The target is a DUF2203 domain-containing protein from unclassified Chloroflexota, and the sequence may represent one domain of it.

Target sequence: MRPRTFTLDEASSLLPRLSELLLQTQECKLRHDQHQDQIAEYTRRMSSNGDILERDLNETRQELAKAAAELSSLVEKVQEMGCELKDIDQGLIDFRAEREGREVYLCWKLGEPDIRWWHDLESGFAGRQPLE

Starting binder: MSEREESEEERRMREAYERALERIEKVYSPQIARFMASAIITRFAAYGGDMELLERLIERAVRAR

Predicted complex (target, then binder):
Amino acid sequence: MRPRTFTLDEASSLLPRLSELLLQTQECKLRHDQHQDQIAEYTRRMSSNGDILERDLNETRQELAKAAAELSSLVEKVQEMGCELKDIDQGLIDFRAEREGREVYLCWKLGEPDIRWWHDLESGFAGRQPLE
Amino acid sequence: MSEREESEEERRMREAYERALERIEKVYSPQIARFMASAIITRFAAYGGDMELLERLIERAVRAR
Repeated sequence: MRPRTFTLDEASSLLPRLSELLLQTQECKLRHDQHQDQIAEYTRRMSSNGDILERDLNETRQELAKAAAELSSLVEKVQEMGCELKDIDQGLIDFRAEREGREVYLCWKLGEPDIRWWHDLESGFAGRQPLE
Repeated sequence: MSEREESEEERRMREAYERALERIEKVYSPQIARFMASAIITRFAAYGGDMELLERLIERAVRAR
């Protein structure tokens, strides 16, 4: 199935909701990564001397699974809007669009006030050019 | 130099990850597909490696697109 194509106006209308979702996604990913780091630390200690409480490790595993479920749900919500999430930490969103008879991405980064950039389907964020 | 053999549990998790990633990367960007597959495996592992749960999570992720 072909991806949805956006006009500049259609894509721009989604930015308030995308901003909300991306901020929640970034916060959830931070918690997820913190739990993941803690589990790695506990695993290292168990290999060395085995003195951590199994209860603490199990609680952290449960928190990681909860964060993973929330993260998956948030990412799915962004994808259901029809745009393409490219990077959670940077908050990068691409919208498939038509420009001068060909397909491109309209490119937006969380924190930018509006959509001002585009790039070819192959060139990515680093190759983005002004719409002007 | 000693190379540690992969445990059966580790092999099961790796195979589940590869199965998830193969399907998810068709509909998500590469970085996001890896995050989604990892998140799914975390949940799969937390519930005892339930293959029916794994399939439901993959299918849900793919359908969101």

Every structure and binding outcome described here was predicted by computation, and none was measured.

## Step 1: Y28 and L53

Y28->E/L53->F was predicted to be very harmful. The binder's loop residue Y28 had rested against target V75 and Q79, while L53 had no regular contact. The variant could not be placed reliably on the target. A charged glutamate may suit the nonpolar V75 poorly, though the bulkier F53 could also have disturbed the binder's fold.

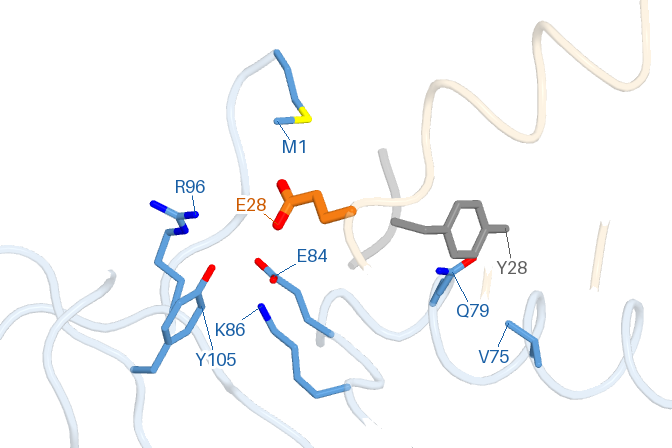
Y28->E near target V75 and Q79, with the old side chain in gray, the new one in orange and target residues in blue. Only one of the repeated predictions is pictured each time, with dashes for its possible hydrogen bonds; a bond that most other predictions lack is treated as absent in the text.

## Step 2: S38 and T42

Predicted binding was greatly reduced by S38->N/T42->L, both in the binder's second helix. Position 38 made no lasting contact either way. T42 had lain against target L64, A65 and A68, but leucine kept only L64, and binder R43 lost its contact with A68. The longer side chain may have fitted this surface less closely.

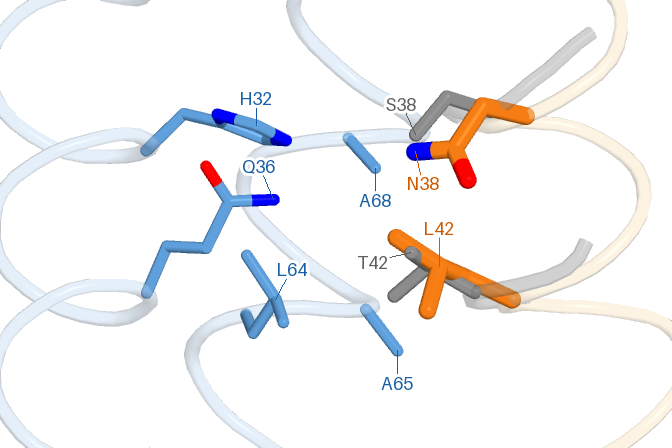
S38->N/T42->L with target H32, Q36, L64, A65 and A68.

## Step 3: I32 and M36

I32->W/M36->I gave a large predicted loss. In the second helix, I32 had nestled against target L85, K86 and I88, and M36 against S72, V75 and E76. No dependable binding arrangement emerged for the variant. Tryptophan may have been too large, or branched isoleucine may have lacked methionine's flexible reach.

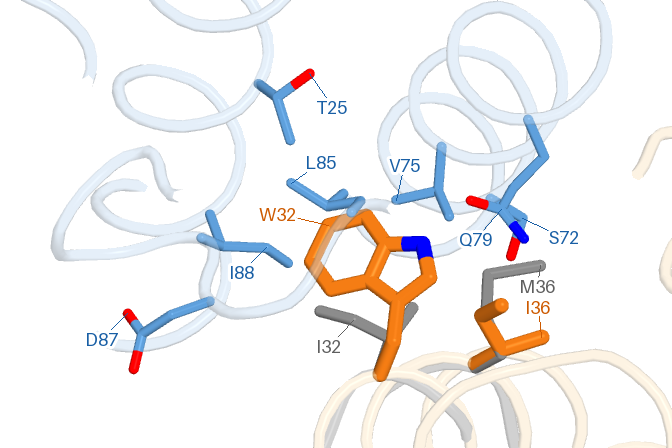
I32->W/M36->I laid onto the parent's pose, near target S72, V75, L85 and I88.

## Step 4: R60 and A64

R60->E/A64->R was predicted to be strongly harmful. R60, in the binder's third helix, had formed a salt bridge with target E76, which binder A64 also touched. Neither new residue held a contact, and binder R65 lost its salt bridge to target E84. Putting a negative charge opposite E76 was a plausible cause, and the arginine at 64 did not restore the pairing.

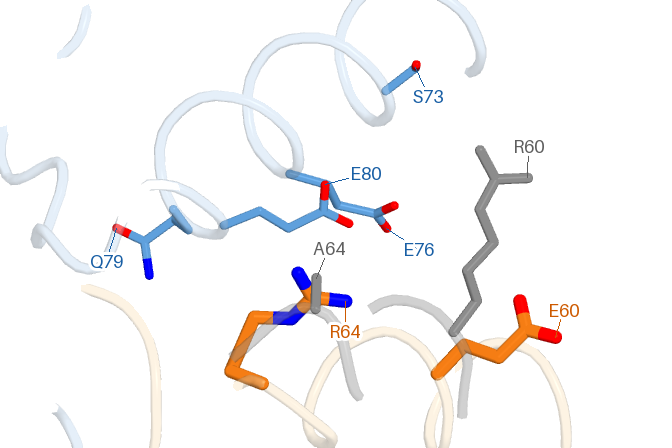
R60->E/A64->R with target S73, E76, Q79 and E80.

## Step 5: I32 and M36

With I32->N/M36->L, predicted binding fell sharply, and the binder's position became uncertain. Asparagine put a polar amide where isoleucine had met target L85 and I88, which would be expected to weaken a hydrophobic contact. Leucine was the milder replacement, but its effect at 36 could not be separated out.

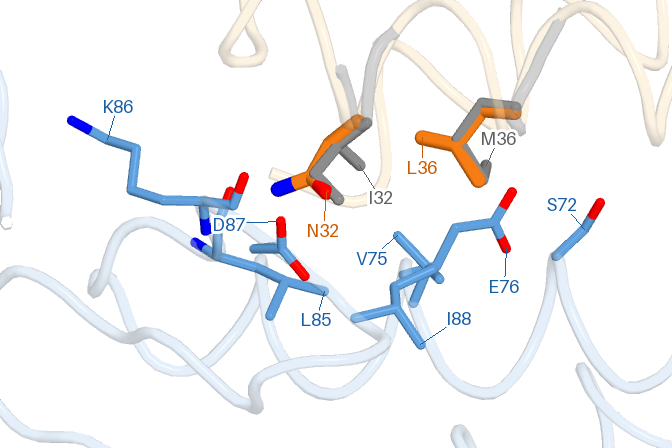
I32->N/M36->L laid onto the parent's pose, near target V75, E76, L85 and I88.

## Step 6: Q31 and A64

Q31->M/A64->G brought a large predicted loss. Q31, early in the second helix, had hydrogen-bonded to target D87, something a methionine side chain cannot readily do. Glycine removed the methyl group that had touched target E76. Either could have mattered, and the variant's placement was too uncertain to tell.

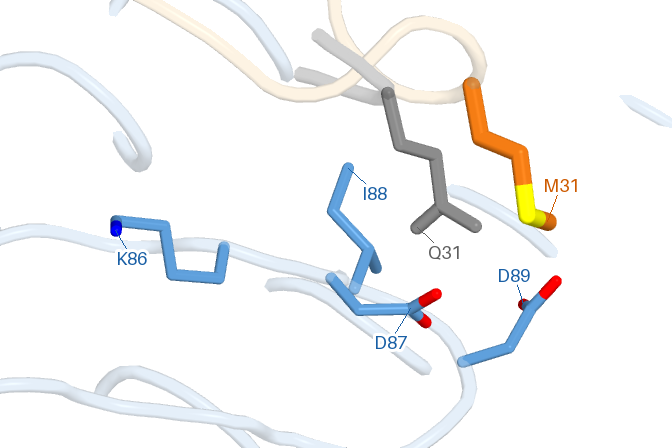
Q31->M with target K86, D87, I88 and D89.

## Step 7: Q31 and R43

Q31->K/R43->I was predicted to be helpful. Lysine turned the hydrogen bond with target D87 into a salt bridge. Isoleucine kept arginine's contacts with target A68 and A69, offering the two methyl groups a wholly nonpolar partner. Both replacements made chemical sense, although their shares of the gain were unknown. This variant became the parent sequence.

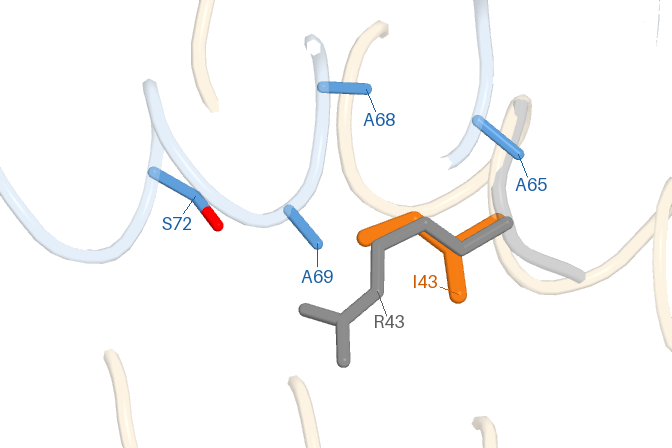
R43->I with target A65, A68, A69 and S72.

## Step 8: V27 and M36

Predicted binding dropped steeply with V27->W/M36->Y. V27, in the first helix, had hydrogen-bonded to target Q79 through its backbone, so that bond did not itself require valine. The variant had no trustworthy position on the target. Either ring may have caused crowding, with tyrosine having to fit where slender M36 had lain along S72, V75 and E76.

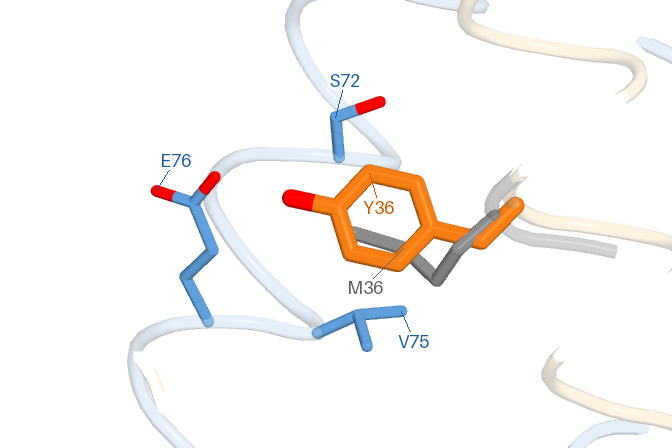
M36->Y with target S72, V75 and E76.

## Step 9: Y28 and I43

Y28->M/I43->M left predicted binding essentially unchanged. M28 kept target Q79 but lost V75, while M43 met A68 and A69 as isoleucine had. Elsewhere, binder A39 settled against A68 and R60 gained a hydrogen bond to target S72. Both positions seemed to tolerate a flexible nonpolar chain, but the parent sequence was retained.

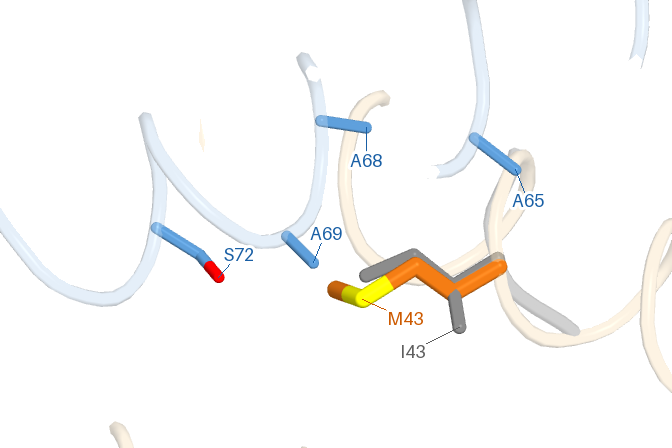
I43->M with target A65, A68, A69 and S72.

## Step 10: Y28 and A61

Y28->F/A61->M was predicted to be harmful. Phenylalanine preserved the contacts with target V75 and Q79. In the third helix, where A61 had only grazed target E76, methionine reached S72, V75 and E76, and binder F35 also gained target H32.

However, binder V27 and S29 lost their hydrogen bonds to target Q79 and the L85 backbone, and K31 lay less snugly against D87. The added bulk may have shifted the binder, trading established contacts for less useful ones.

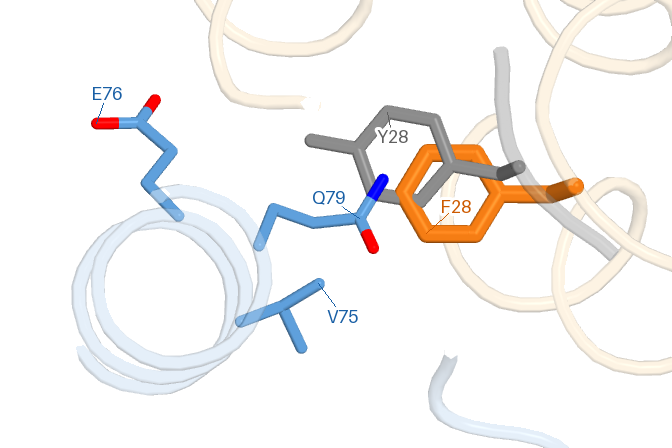
Y28->F with target V75, E76 and Q79.

## Step 11: I32 and R60

A large predicted loss followed I32->Y/R60->Y, and the binding arrangement was left unresolved. I32 had fitted against the target stretch from L85 to I88, where a tyrosine ring may have been too bulky. Tyrosine at 60 also removed the positive charge that had paired with target E76.

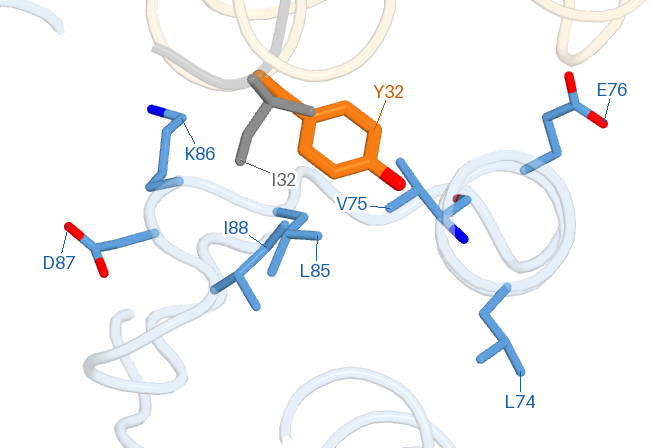
I32->Y laid onto the parent's pose, near target V75, L85, K86, D87 and I88.

## Step 12: S29 and F35

S29->G/F35->H greatly reduced predicted binding. The binder's loop residue S29 had hydrogen-bonded to the backbone of target L85 and touched K86, while F35 had leaned on L71 and I88. The variant found no convincing placement. Glycine may have removed an anchor and loosened the loop, and histidine offered a more polar ring to the two hydrophobic target residues.

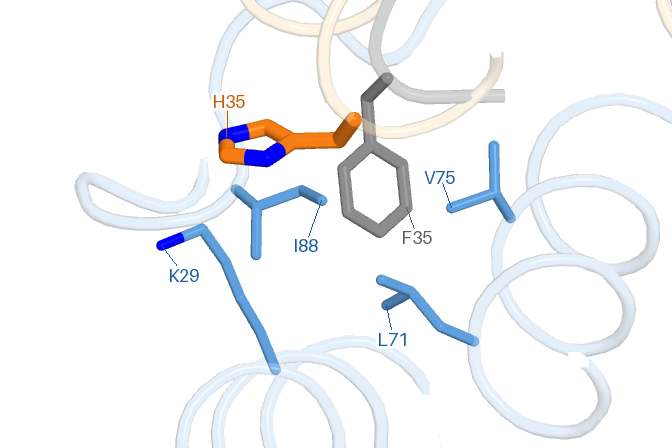
F35->H with target K29, L71, V75 and I88.

## Step 13: I43 and A46

I43->S/A46->M was predicted to be very harmful. Serine gave up isoleucine's contacts with target A68 and A69. Further along the second helix, methionine reached target Q62 and A65, the latter only brushed by A46, and binder A39 gained A68. These additions did not compensate. Since arginine, isoleucine and methionine had all reached the alanine pair, serine was probably too short.

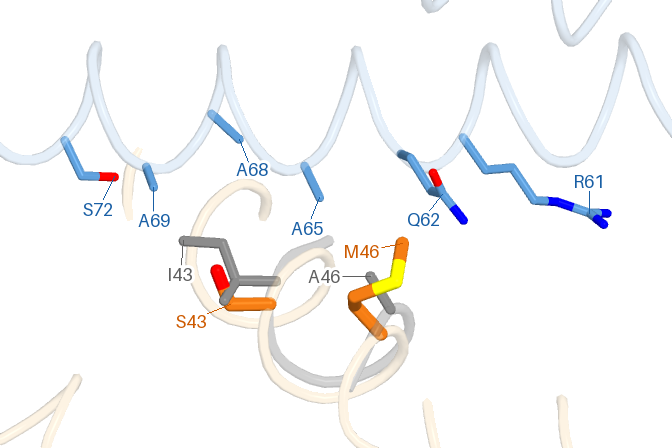
I43->S/A46->M with target Q62, A65, A68 and A69.

## Step 14: Y28 and A39

Predicted binding was improved by Y28->M/A39->L. M28 kept tyrosine's contacts with target V75 and Q79. In the middle of the second helix, A39 had only skimmed target A68, whereas leucine engaged H32, A68, L71 and S72. Binder F35 gained target H32 and R60 hydrogen-bonded to S72, although K31 sat less closely against D87.

Y28->M had been part of a neutral pair in step 9, so leucine filling spare room was the likelier explanation, though it was never tested alone. Both replacements were carried into the new parent sequence.

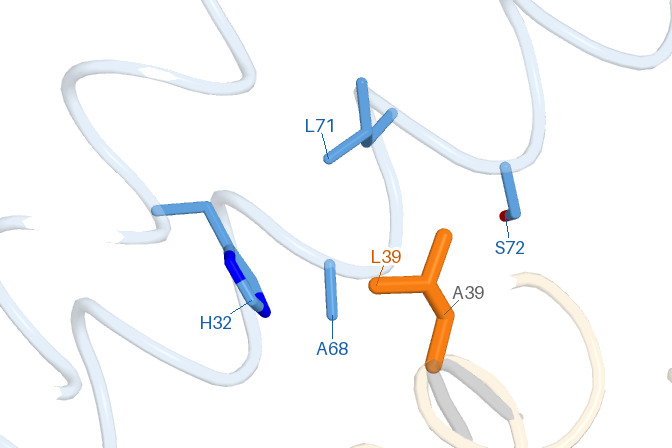
A39->L with target H32, A68, L71 and S72.

## Step 15: R60 and A61

R60->F/A61->E produced a large predicted loss. Phenylalanine still touched target E76 but gave up arginine's salt bridge and its hydrogen bond to S72. E61 bonded to S72 instead, while bringing its negative charge close to E76. Binder M28 lost V75 and Q79, and M36 lost E76. Exchanging attraction for repulsion probably unsettled this side of the interface.

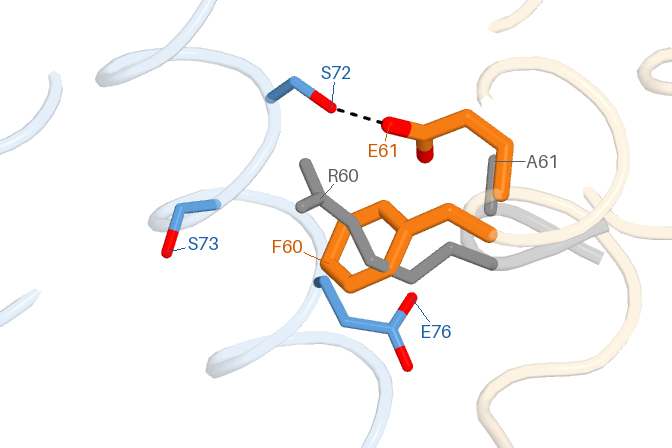
R60->F/A61->E with target S72, S73 and E76.

## Step 16: F35 and I43

F35->E/I43->M was predicted to be harmless, with no clear gain. F35 had contacted target K29, H32, L71 and I88, whereas glutamate only brushed K29 and I88. M43 again preserved A68 and A69. The contacts did not explain why losing the ring cost so little, but the result suggested that S29->G may have mattered more than F35->H in step 12. The parent sequence stayed in place.

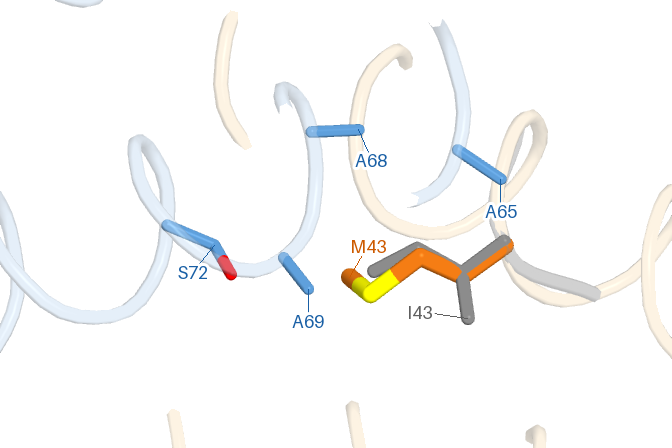
I43->M with target A65, A68, A69 and S72.

## Step 17: T42 and R65

Predicted binding was reduced by T42->W/R65->K. Tryptophan kept target L64 and reached target Q36, but lost A68, while binder F35 lost target H32. At the binder's last position, both arginine and lysine made only glancing contacts around target Q79 and E80. As with leucine in step 2, a larger residue at 42 may have spoiled the fit against A68. Neither replacement was kept.

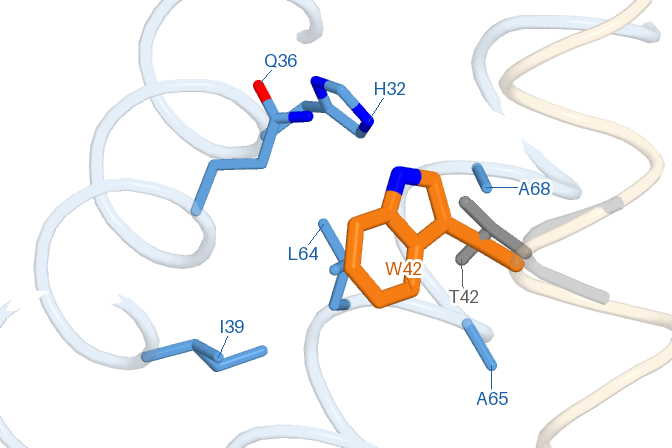
T42->W with target H32, Q36, L64 and A68.

## The final design

The best design was the one from step 14, carrying Y28->M/Q31->K/A39->L/R43->I. Its predicted binding was greatly improved over the start, and its interface was modelled with confidence.

Final binder: MSEREESEEERRMREAYERALERIEKVMSPKIARFMASLIITIFAAYGGDMELLERLIERAVRAR

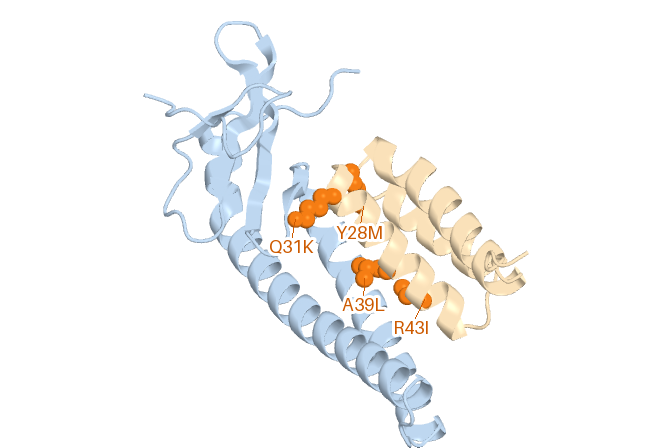
The whole final complex, with the target in pale blue, the binder in pale orange and the side chains that differ from the start as orange spheres.

## What this target wants

The predictions favored a mostly nonpolar face on the binder's second helix: I32 against target L85 and I88, M36 along S72, V75 and E76, and L39 among H32, A68, L71 and S72. Small T42 suited target L64 and A68, while isoleucine or methionine at 43 covered A68 and A69. In the preceding loop, methionine or tyrosine at 28 served against target V75 and Q79. F35 made broad contact but appeared replaceable.

Around this face, the predictions favored positive charges opposite acidic residues, with binder K31 at target D87 and R60 at E76. They also favored preserving the hydrogen bonds from binder S29 to the L85 backbone and from the V27 backbone to Q79.

Predicted losses accompanied aromatic or polar replacements at 32, every replacement tried at 36 and 60, larger residues at 42, serine at 43 and acidic side chains near target E76. Because replacements came in pairs, these remain inferences about individual positions. Added bulk was favored where it seemed to fill spare room while leaving the existing hydrogen bonds and salt bridges intact.